# Redesigning a minibinder against ribonuclease P protein component 2

The target is ribonuclease P protein component 2 from an unclassified member of Candidatus Micrarchaeota; the chain used may be one domain of it. Ribonuclease P is best known for trimming the 5′ end of precursor tRNAs.

Target: MKPTMRFKQRYILFEVNGNENASLTEKEVRDFIFESLLSFFGEEGFARLAFKLISYDNNKKRGILRCERSIVGQFIASFALCGGIGGKNARIECLQTSGTIRKLASEVKKASSQAKP

The site combines a helix and a strand. The helical part presents V72, G73, Q74, I76, A77, F79, A80 and L81, with F40 nearby from another helix. The strand runs from R91 to T97 and includes acidic E93 and nonpolar L95. Most of this surface is nonpolar, with a few charges at its margins.

The binder is an 89-residue minibinder.

Starting design: SNNIISIYVRLIKLDGSNKPKKGGSVRAQIDLASEVARALLEAYPGYHIIMRLRGEKPVSDSEIDRIRRNHADDIKNGLVSFEVLPPEQ

Modelled complex:
């Protein structure tokens, strides 16, 4: 039996940018992601989300999220609508999306741009 | 209540040093900005969405025209605008 192909996964490469990003912990970034999505989608919508933080390198300030392809724009909008992470001048910026993780995995390990003052 | 949502999108070049640059990372960032605009227009009917775009270099007229064409009806109806900011210093 062929599986249903209604919903495809999409991977989002993101970066934590801003002149106060160096002091952020992995927990603060993870909490911001969850809180931003909860705020945008509401409790009922959030409970139905099928997403995963695949990886996050706190030294490089880059990570990969996986979500359904149909809601990639809503994920990006969620992060853009919220204020700074942990009350700091630091924001999640989405750099690229891909249907495969391989295209994004090498970008997590590369040094990000220097934080701007 | 305030019926305006303003979104800032930083257009950056991804480090892909070993491949040809047809379309480039700036084009991918413009495509992401278009996806965000669509999501906001669907989620917040009746709001005016201001998409502010800024790159490390001036955004080309062709990229600006392309995103505006993709949203032509919503721009005409006053639901979205795309503002291009000067490059960062």
């Amino acid at each position: 039996m062929k599986p249903t192909m209604r919903f495809k996964q999409r991977y989002i490469l993101f970066e934590v940018n801003g002149n106060e990003n160096a002091s952020l912990t992995e927990k603060e970034v993870r909490d911001f992601i969850f809180e931003s999505l909860l705020s945008f989608f509401g409790e009922e919508g959030f409970a139905r989300l099928a997403f995963k933080l695949i990886s996050y390198d706190n030294n490089k300030k880059r990570g990969i999220l996986r979500c359904e392809r149909s809601i990639v724009g809503q994920f990006i909008a969620s992060f853009a609508l919220c204020g700074g992470i942990g009350g700091k001048n630091a924001r999640i910026e989405c750099l690229q999306t891909s249907g495969t993780i391989r295209k994004l995995a090498s970008e997590v390990k590369k040094a990000s741009s220097q934080a701007k003052p | 209540s305030n019926n305006i949502i303003s979104i800032y999108v930083r257009l950056i070049k991804l480090d892909g040093s070993n491949k040809p640059k047809k379309g480039g990372s700036v084009r991918a960032q413009i495509d992401l900005a278009s996806e965000v605009a669509r999501a906001l227009l669907e989620a917040y009917p009746g709001y005016h969405i201001i998409m502010r775009l800024r790159g490390e270099k001036p955004v080309s007229d062709s990229e600006i025209d392309r995103i505006r064409r993709n949203h032509a009806d919503d721009i005409k109806n006053g639901l979205v605008s795309f503002e291009v900011l000067p490059p960062e210093q």

In the starting model, its helix 1 lay on the target's helix through V36, A39 and L40, while strand 1 and the loop after it reached E93 and L95. Every structure and every binding effect below was calculated; none was measured. Each mutant was built on the best design so far, which was replaced only when a mutant was predicted to be better.

## 1. R to E at position 10

R10 sat on the binder's strand 1, where it formed salt bridges with the target's E15 and E93 and packed against E93. This substitution reversed its charge.

The mutant was predicted to diminish binding, and the starting design remained the best. The model gave no reliable placement, so no new contacts can be read. A likely reason is that glutamate would repel the two target acids that arginine had attracted.

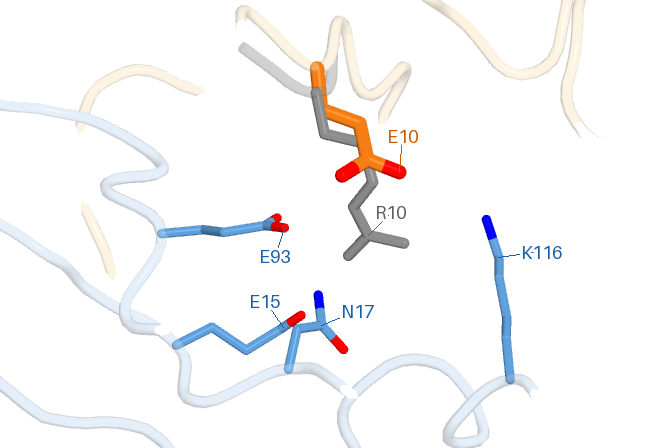
Close-up of R to E at position 10, laid onto the earlier pose, with the old side chain gray, the new one orange, and target residues E15, N17, E93 and K116 blue. These views use one predicted model apiece and draw its polar contacts as dashes; some don't hold up in repeat predictions, and the text doesn't count them.

## 2. L to E at position 14

L14 lay in the loop after strand 1 and packed on the target's L95. The substitution put an acid there.

The predicted effect was negative, and the change was dropped. Again the pose was too uncertain to show what E14 would touch. Placing a charge beside nonpolar L95 probably costs more than it returns.

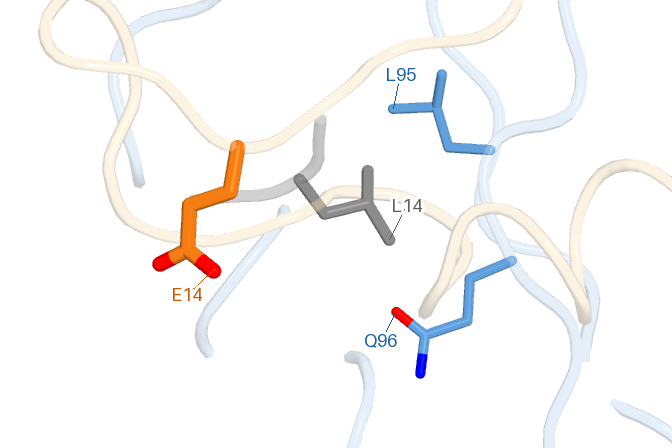
Close-up of L to E at position 14, laid onto the earlier pose, with target residues L95 and Q96.

## 3. L to M at position 14, D to I at position 15

This mutant kept position 14 nonpolar but changed its shape, and replaced the neighboring loop acid with isoleucine. L14 packed on L95; D15 had no lasting contact with the target.

Together the substitutions were predicted to destabilize the complex, so neither was kept. The model offered no dependable contacts for M14 or I15, and nothing here shows which of them mattered.

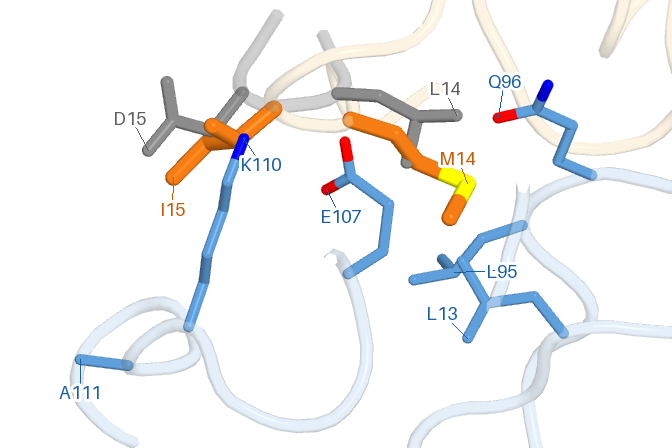
Close-up of L to M at position 14 and D to I at position 15, laid onto the earlier pose, with target residues L13, L95, Q96, E107, K110 and A111.

## 4. R to N at position 10

Here R10, with its salt bridges to E15 and E93, gave way to a shorter, neutral polar residue.

Binding was again predicted to diminish, and R10 stayed. N10 could not be placed with confidence. Asparagine has no charge with which to replace the salt bridges, which may explain the result.

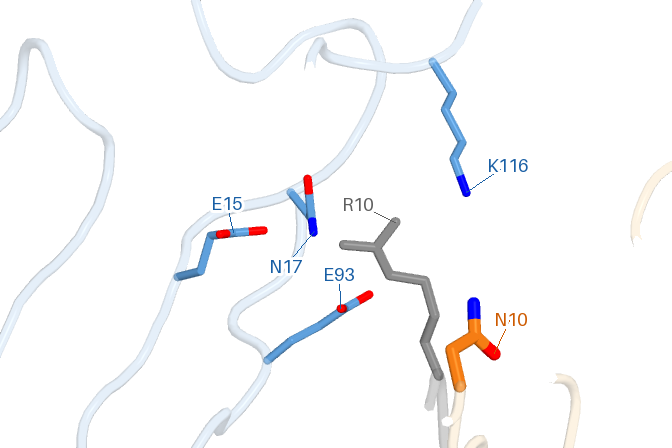
Close-up of R to N at position 10, laid onto the earlier pose, with target residues E15, N17, E93 and K116.

## 5. E to K at position 35, A to S at position 39, L to V at position 40

All three positions lie on helix 1, facing the target's helix. E35 only grazed V72 and G73, A39 packed on G73 and Q74, and L40 packed on A77 and L81.

The predicted effect of the trio was negative, and the best design so far was unchanged. No trustworthy contacts emerged. The shorter valine may have filled the space by A77 and L81 less well, but the three effects cannot be separated.

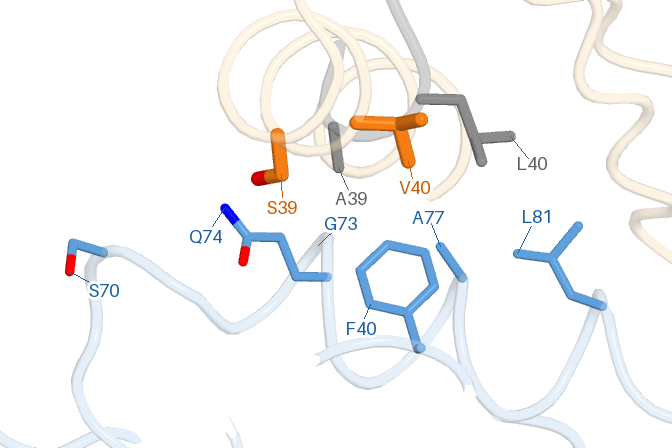
Close-up of L to V at position 40 and A to S at position 39, with target residues F40, S70, G73, Q74, A77 and L81.

## 6. N to P at position 2, Q to P at position 29, E to T at position 56

Positions 2 and 56 were loop sites without steady target contacts. Q29, on strand 2, just brushed C94, L95 and Q96.

This mutant was predicted to boost binding by a large margin, and all three substitutions were carried forward. P29 now packed on C94, L95 and Q96, while P2 and T56 still had no steady contact. The whole pose also moved: V26 gained I76 and A80, R27 packed on E93, R10 lost its salt bridge and packing with E93, and I12 left L95. Proline's nonpolar ring may suit the surface near L95, though the credit belongs to the group.

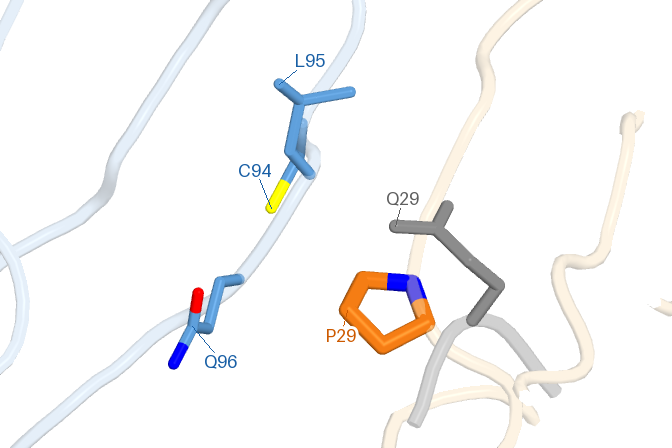
Close-up of Q to P at position 29, with target residues C94, L95 and Q96.

## 7. S to W at position 25

S25, on strand 2, shared a backbone-to-backbone hydrogen bond with the target's A80. The substitution exchanged a small polar side chain for a large aromatic one.

It was predicted to stabilize the complex strongly, and W25 joined the best design so far. W25 packed on P117, near the end of the target chain, and Y8 did too. V36 gained A77, and the R54 side chain hydrogen-bonded to the backbone of K116, while V26 let go of I76. The broad aromatic surface probably gave P117 a nonpolar partner that serine could not.

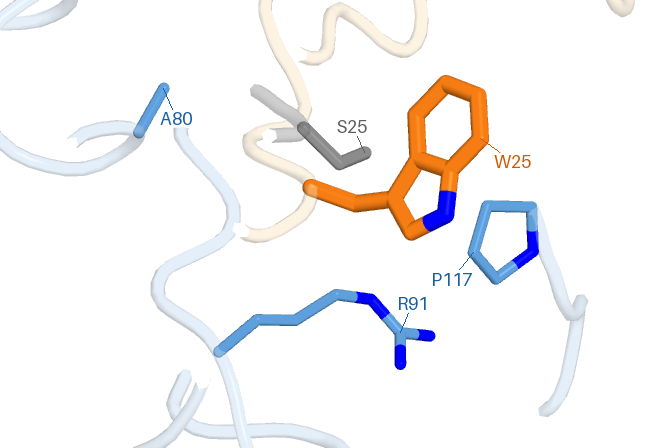
Close-up of S to W at position 25, with target residues A80, R91 and P117.

## 8. V to M at position 36, A to T at position 39, L to W at position 40

Three helix 1 residues became larger at once. V36 had packed on I76 and A77, A39 on Q74, and L40 on A77.

Binding was predicted to fall sharply, so the trio was discarded. No placement was reliable enough to describe. Added bulk along a closely packed helix is a plausible cause, but no single substitution can be blamed.

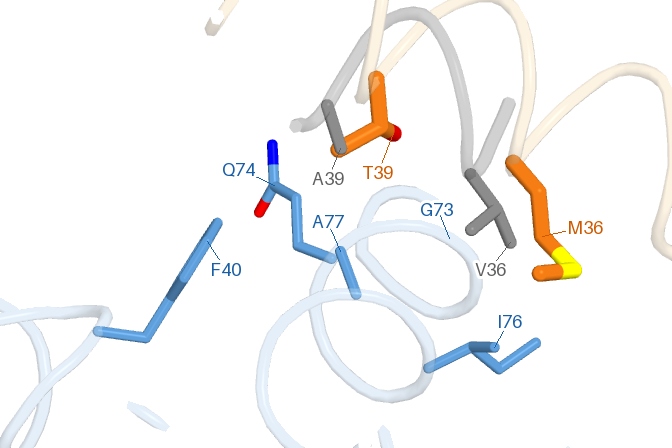
Close-up of A to T at position 39 and V to M at position 36, with target residues F40, G73, Q74, I76 and A77.

## 9. R to H at position 27, L to H at position 32

R27, on strand 2, packed on E93, formed a salt bridge with it, hydrogen-bonded to S113, and paired with C94 through the backbone. L32, on helix 1, packed on V72.

The predicted effect was strongly negative, and both original residues stayed. H27 kept its packing on E93 and the backbone pairing, but not the salt bridge or the S113 bond. H32 actually gained contacts, packing on V72, I76 and T97 and hydrogen-bonding to T97. I4 picked up L95, while Y8 and W25 lost P117 and G24 lost its backbone bond with A80. The missing salt bridge may have contributed, although the two histidines were never tested apart.

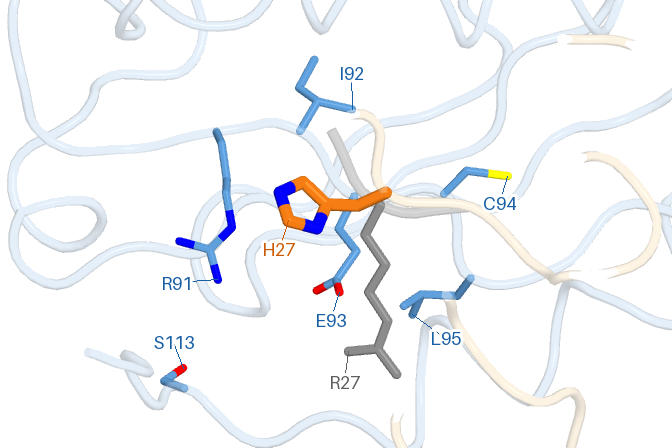
Close-up of R to H at position 27, with target residues R91, I92, E93, C94, L95 and S113.

## 10. V to I at position 9

V9, on strand 1, made only slight contact with A80. Isoleucine is one carbon larger and equally nonpolar.

Predicted binding was essentially unchanged, and valine was retained. I9 had no steady target contact. Nearby, K21 gained L81 and G23 gained backbone bonds with C82 and R91, while G24's bond with A80, V26's packing on F79 and Y44's packing on F40 disappeared. So modest a change at the edge of the interface might well matter little.

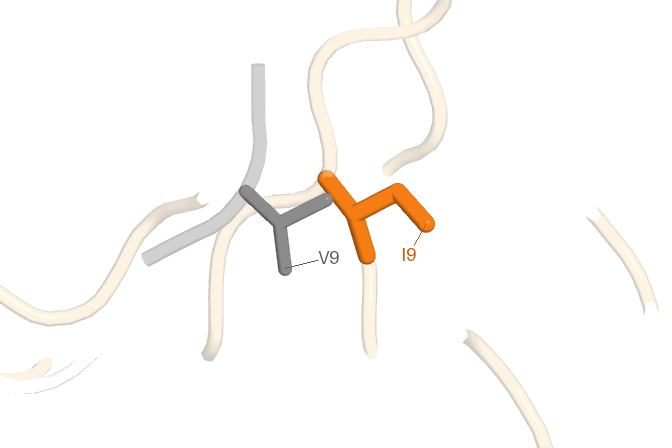
Close-up of V to I at position 9, with no target residue close enough to be drawn.

## 11. W to I at position 25, P to K at position 29, V to I at position 36

W25 packed on P117, P29 on C94, L95 and Q96, and V36 on I76 and A77. This mutant replaced all three.

It was predicted to destabilize the complex severely, and none of the changes was kept. I25 just reached A80, K29 only skimmed Q96 and T97, and I36 held I76 but not A77. The pose shifted, with Y8 losing P117, G24 its bond with A80, and V26 its packing on F79. Less nonpolar contact fits the outcome, but the shares are unknown.

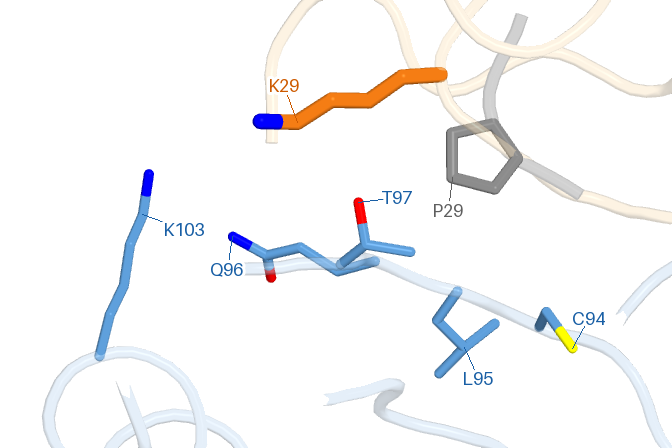
Close-up of P to K at position 29, with target residues C94, L95, Q96, T97 and K103.

## 12. E to Q at position 88

E88, in the loop near the binder's C-terminus, packed on A115. The substitution removed its charge while nearly keeping its size.

The prediction barely moved, and E88 stayed. Q88 hydrogen-bonded to S113 instead of packing on A115. G23 gained backbone bonds with C82 and R91, and W25 one with A80, but V36 lost A77. The charge at position 88 seems to matter little.

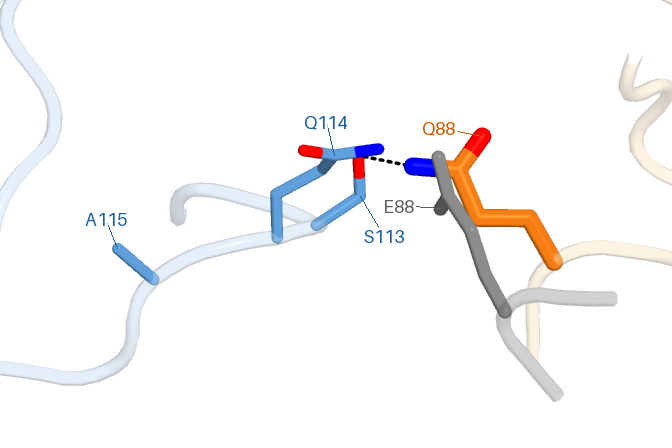
Close-up of E to Q at position 88, with target residues S113, Q114 and A115.

## 13. L to F at position 85

L85, on strand 4, packed on P117. Phenylalanine is also nonpolar, but bulkier and aromatic.

Binding was predicted to diminish greatly, and L85 was retained. F85 had no steady target contact. K21 gained L81 and V26 gained I76, but V26 lost F79 and V36 lost A77. The larger ring may simply not fit where leucine did.

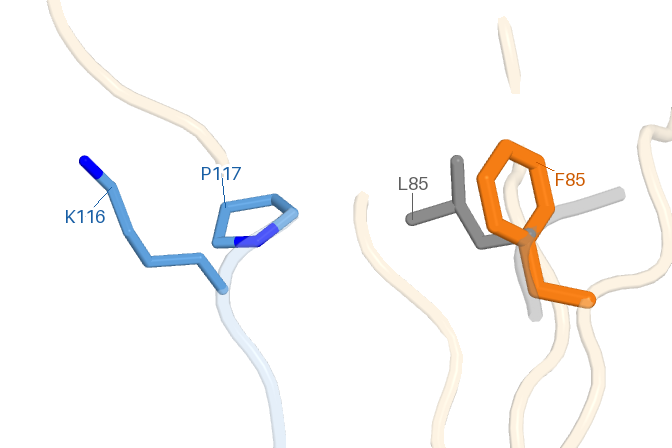
Close-up of L to F at position 85, with target residues K116 and P117.

## 14. K to W at position 22, E to D at position 88

K22, on strand 2, came only marginally near L81, and E88 packed on A115. One substitution brought in a large aromatic; the other shortened an acid.

The pair was predicted to boost binding clearly, and both changes were carried forward. W22 packed on L81, whereas D88 had no steady contact. The pose shifted: I4 reached L95, and W25 gained backbone hydrogen bonds with A80 and R91. In exchange, W25 and Y8 left P117, and G24 lost its bond with A80. Tryptophan's nonpolar surface suits L81, but the pair was not tested separately.

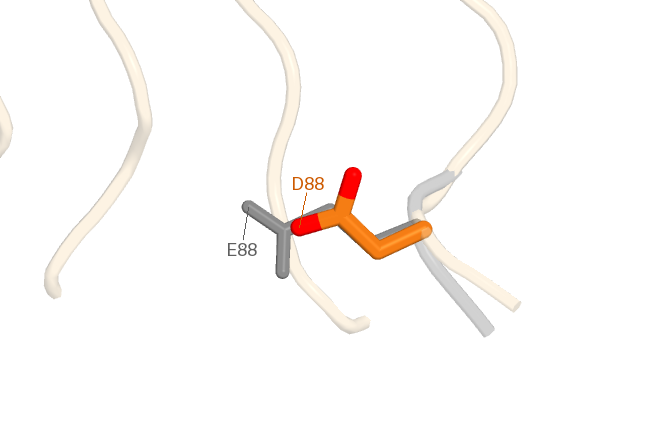
Close-up of E to D at position 88, with the old binder laid onto the new pose and no target residue close enough to be drawn.

## 15. A to M at position 43

A43, at the far end of helix 1, packed on F40. Methionine is longer and still nonpolar.

Little change in binding was predicted, and alanine stayed. M43 still packed on F40, so the extra length apparently brought no important new contact.

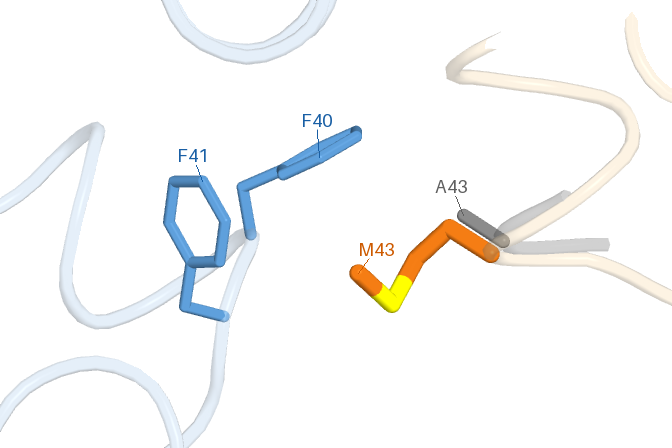
Close-up of A to M at position 43, with target residues F40 and F41.

## 16. L to E at position 32

L32 packed on V72. This substitution placed an acid there on its own.

The predicted effect was strongly negative, and leucine remained. E32 packed on V72, I76 and T97 and hydrogen-bonded to T97, yet W25 lost its backbone bond with A80 and its packing on R91, and V26 lost I76. A28 gained I76, and R27 came close to the like-charged R91. Burying a charge against nonpolar V72 and I76 is probably costly, even with more contacts.

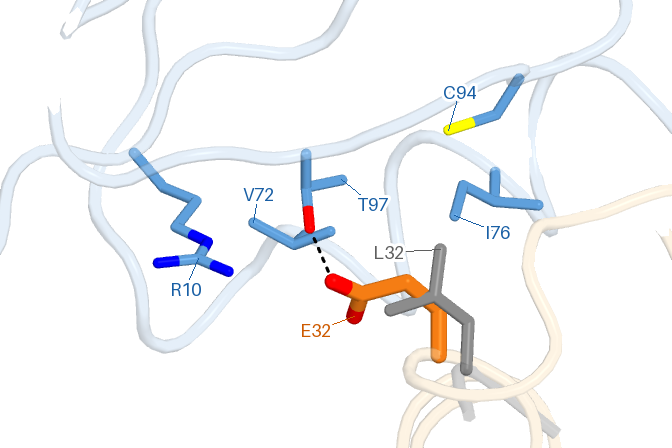
Close-up of L to E at position 32, with target residues R10, V72, I76, C94 and T97.

## 17. V to I at position 9, V to I at position 26, L to I at position 40

These substitutions exchanged nonpolar residues for a nonpolar one of different shape. V9 grazed L81, V26 packed on I76 and A80, and L40 packed on A77 and L81.

The mutant was predicted to diminish binding, and none of it was kept. I9 lost its slight contact, I26 added F79, and I40 traded L81 for A80. In a shifted pose, Y8 and W25 packed on P117 and L11 on L81, but I4 lost L95 and W25 lost A80 and R91. The contacts do not single out a cause.

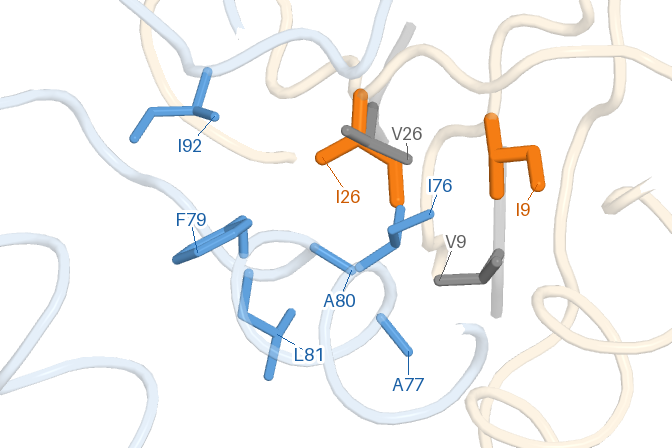
Close-up of V to I at positions 26 and 9, with target residues I76, A77, F79, A80, L81 and I92.

## 18. V to W at position 9

V9, still only grazing L81, was replaced by the largest aromatic.

This was predicted to destabilize the complex strongly, and V9 stayed. W9 did pack on A80, but W25 lost its backbone bond there, and V36 and L40 both lost A77. The bulk probably disturbed better-placed neighbors.

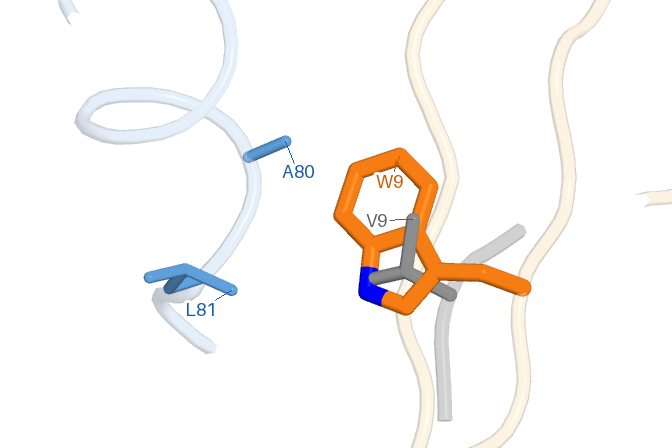
Close-up of V to W at position 9, with target residues A80 and L81.

## 19. A to R at position 43

A43 packed on F40; arginine added length and a positive charge.

Predicted binding was nearly level, and A43 was kept. The R43 side chain hydrogen-bonded to the backbone of F40 and still packed on that residue. The added bond evidently counted for little in the prediction.

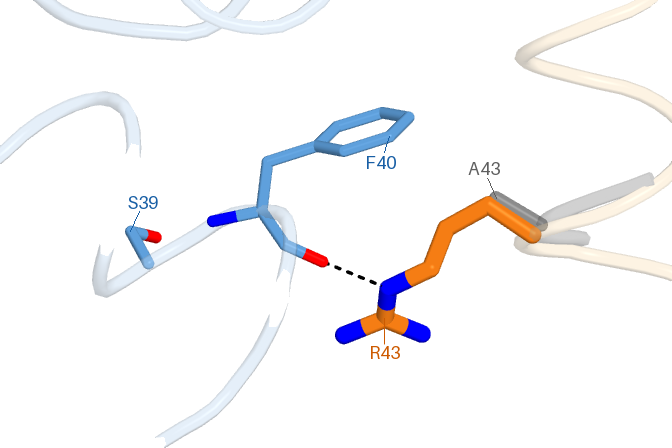
Close-up of A to R at position 43, with target residues S39 and F40.

## The final design

The overall best was the design from mutant 14, carrying P2, W22, W25, P29, T56 and D88. It was predicted to bind far better than the starting design, with a confidently modeled interface.

Final design: SPNIISIYVRLIKLDGSNKPKWGGWVRAPIDLASEVARALLEAYPGYHIIMRLRGTKPVSDSEIDRIRRNHADDIKNGLVSFEVLPPDQ

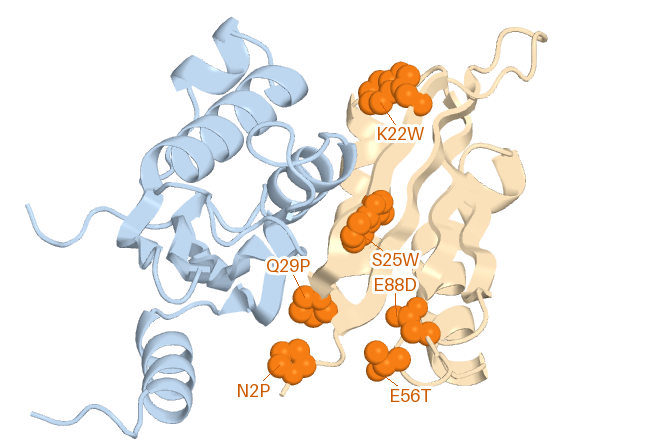
The whole final complex, with the target pale blue, the binder pale orange, and side chains that differ from the start shown as orange spheres.

## What this target wants from a binder

The predictions favor a nonpolar helix 1 against the target's helix. In the final model, L32 packed on V72, V36 on I76 and A77, A39 on G73 and Q74, and L40 on A77 and L81. Position 32 should stay nonpolar: glutamate alone was strongly unfavorable. Changes at 36, 39 and 40 always came in losing groups, so keeping V, A and L is sensible but not proven residue by residue. E35 formed a salt bridge with R69, a reason to keep an acid there, though lysine was tried only in company.

Strand 2 favors broad nonpolar side chains. Tryptophan at 25 has the clearest support, having been tested alone; its packing partner changed from P117 to R91 as the pose moved. Tryptophan at 22, against L81, and proline at 29, against C94 and L95, look favorable but arrived with other changes. Between them, R27 pairs with E93, and a positive charge there seems worth keeping.

On strand 1, position 9 tolerated isoleucine but not tryptophan. R10 and L14 mattered in the starting pose; after the shift, R27 held E93, and neither position was retested. L85 should not become phenylalanine. Positions 43 and 88 appear forgiving, so they offer little to gain.

Above all, avoid charge against the nonpolar helix and bulk where neighbors are already well placed. More contacts did not always mean better predicted binding.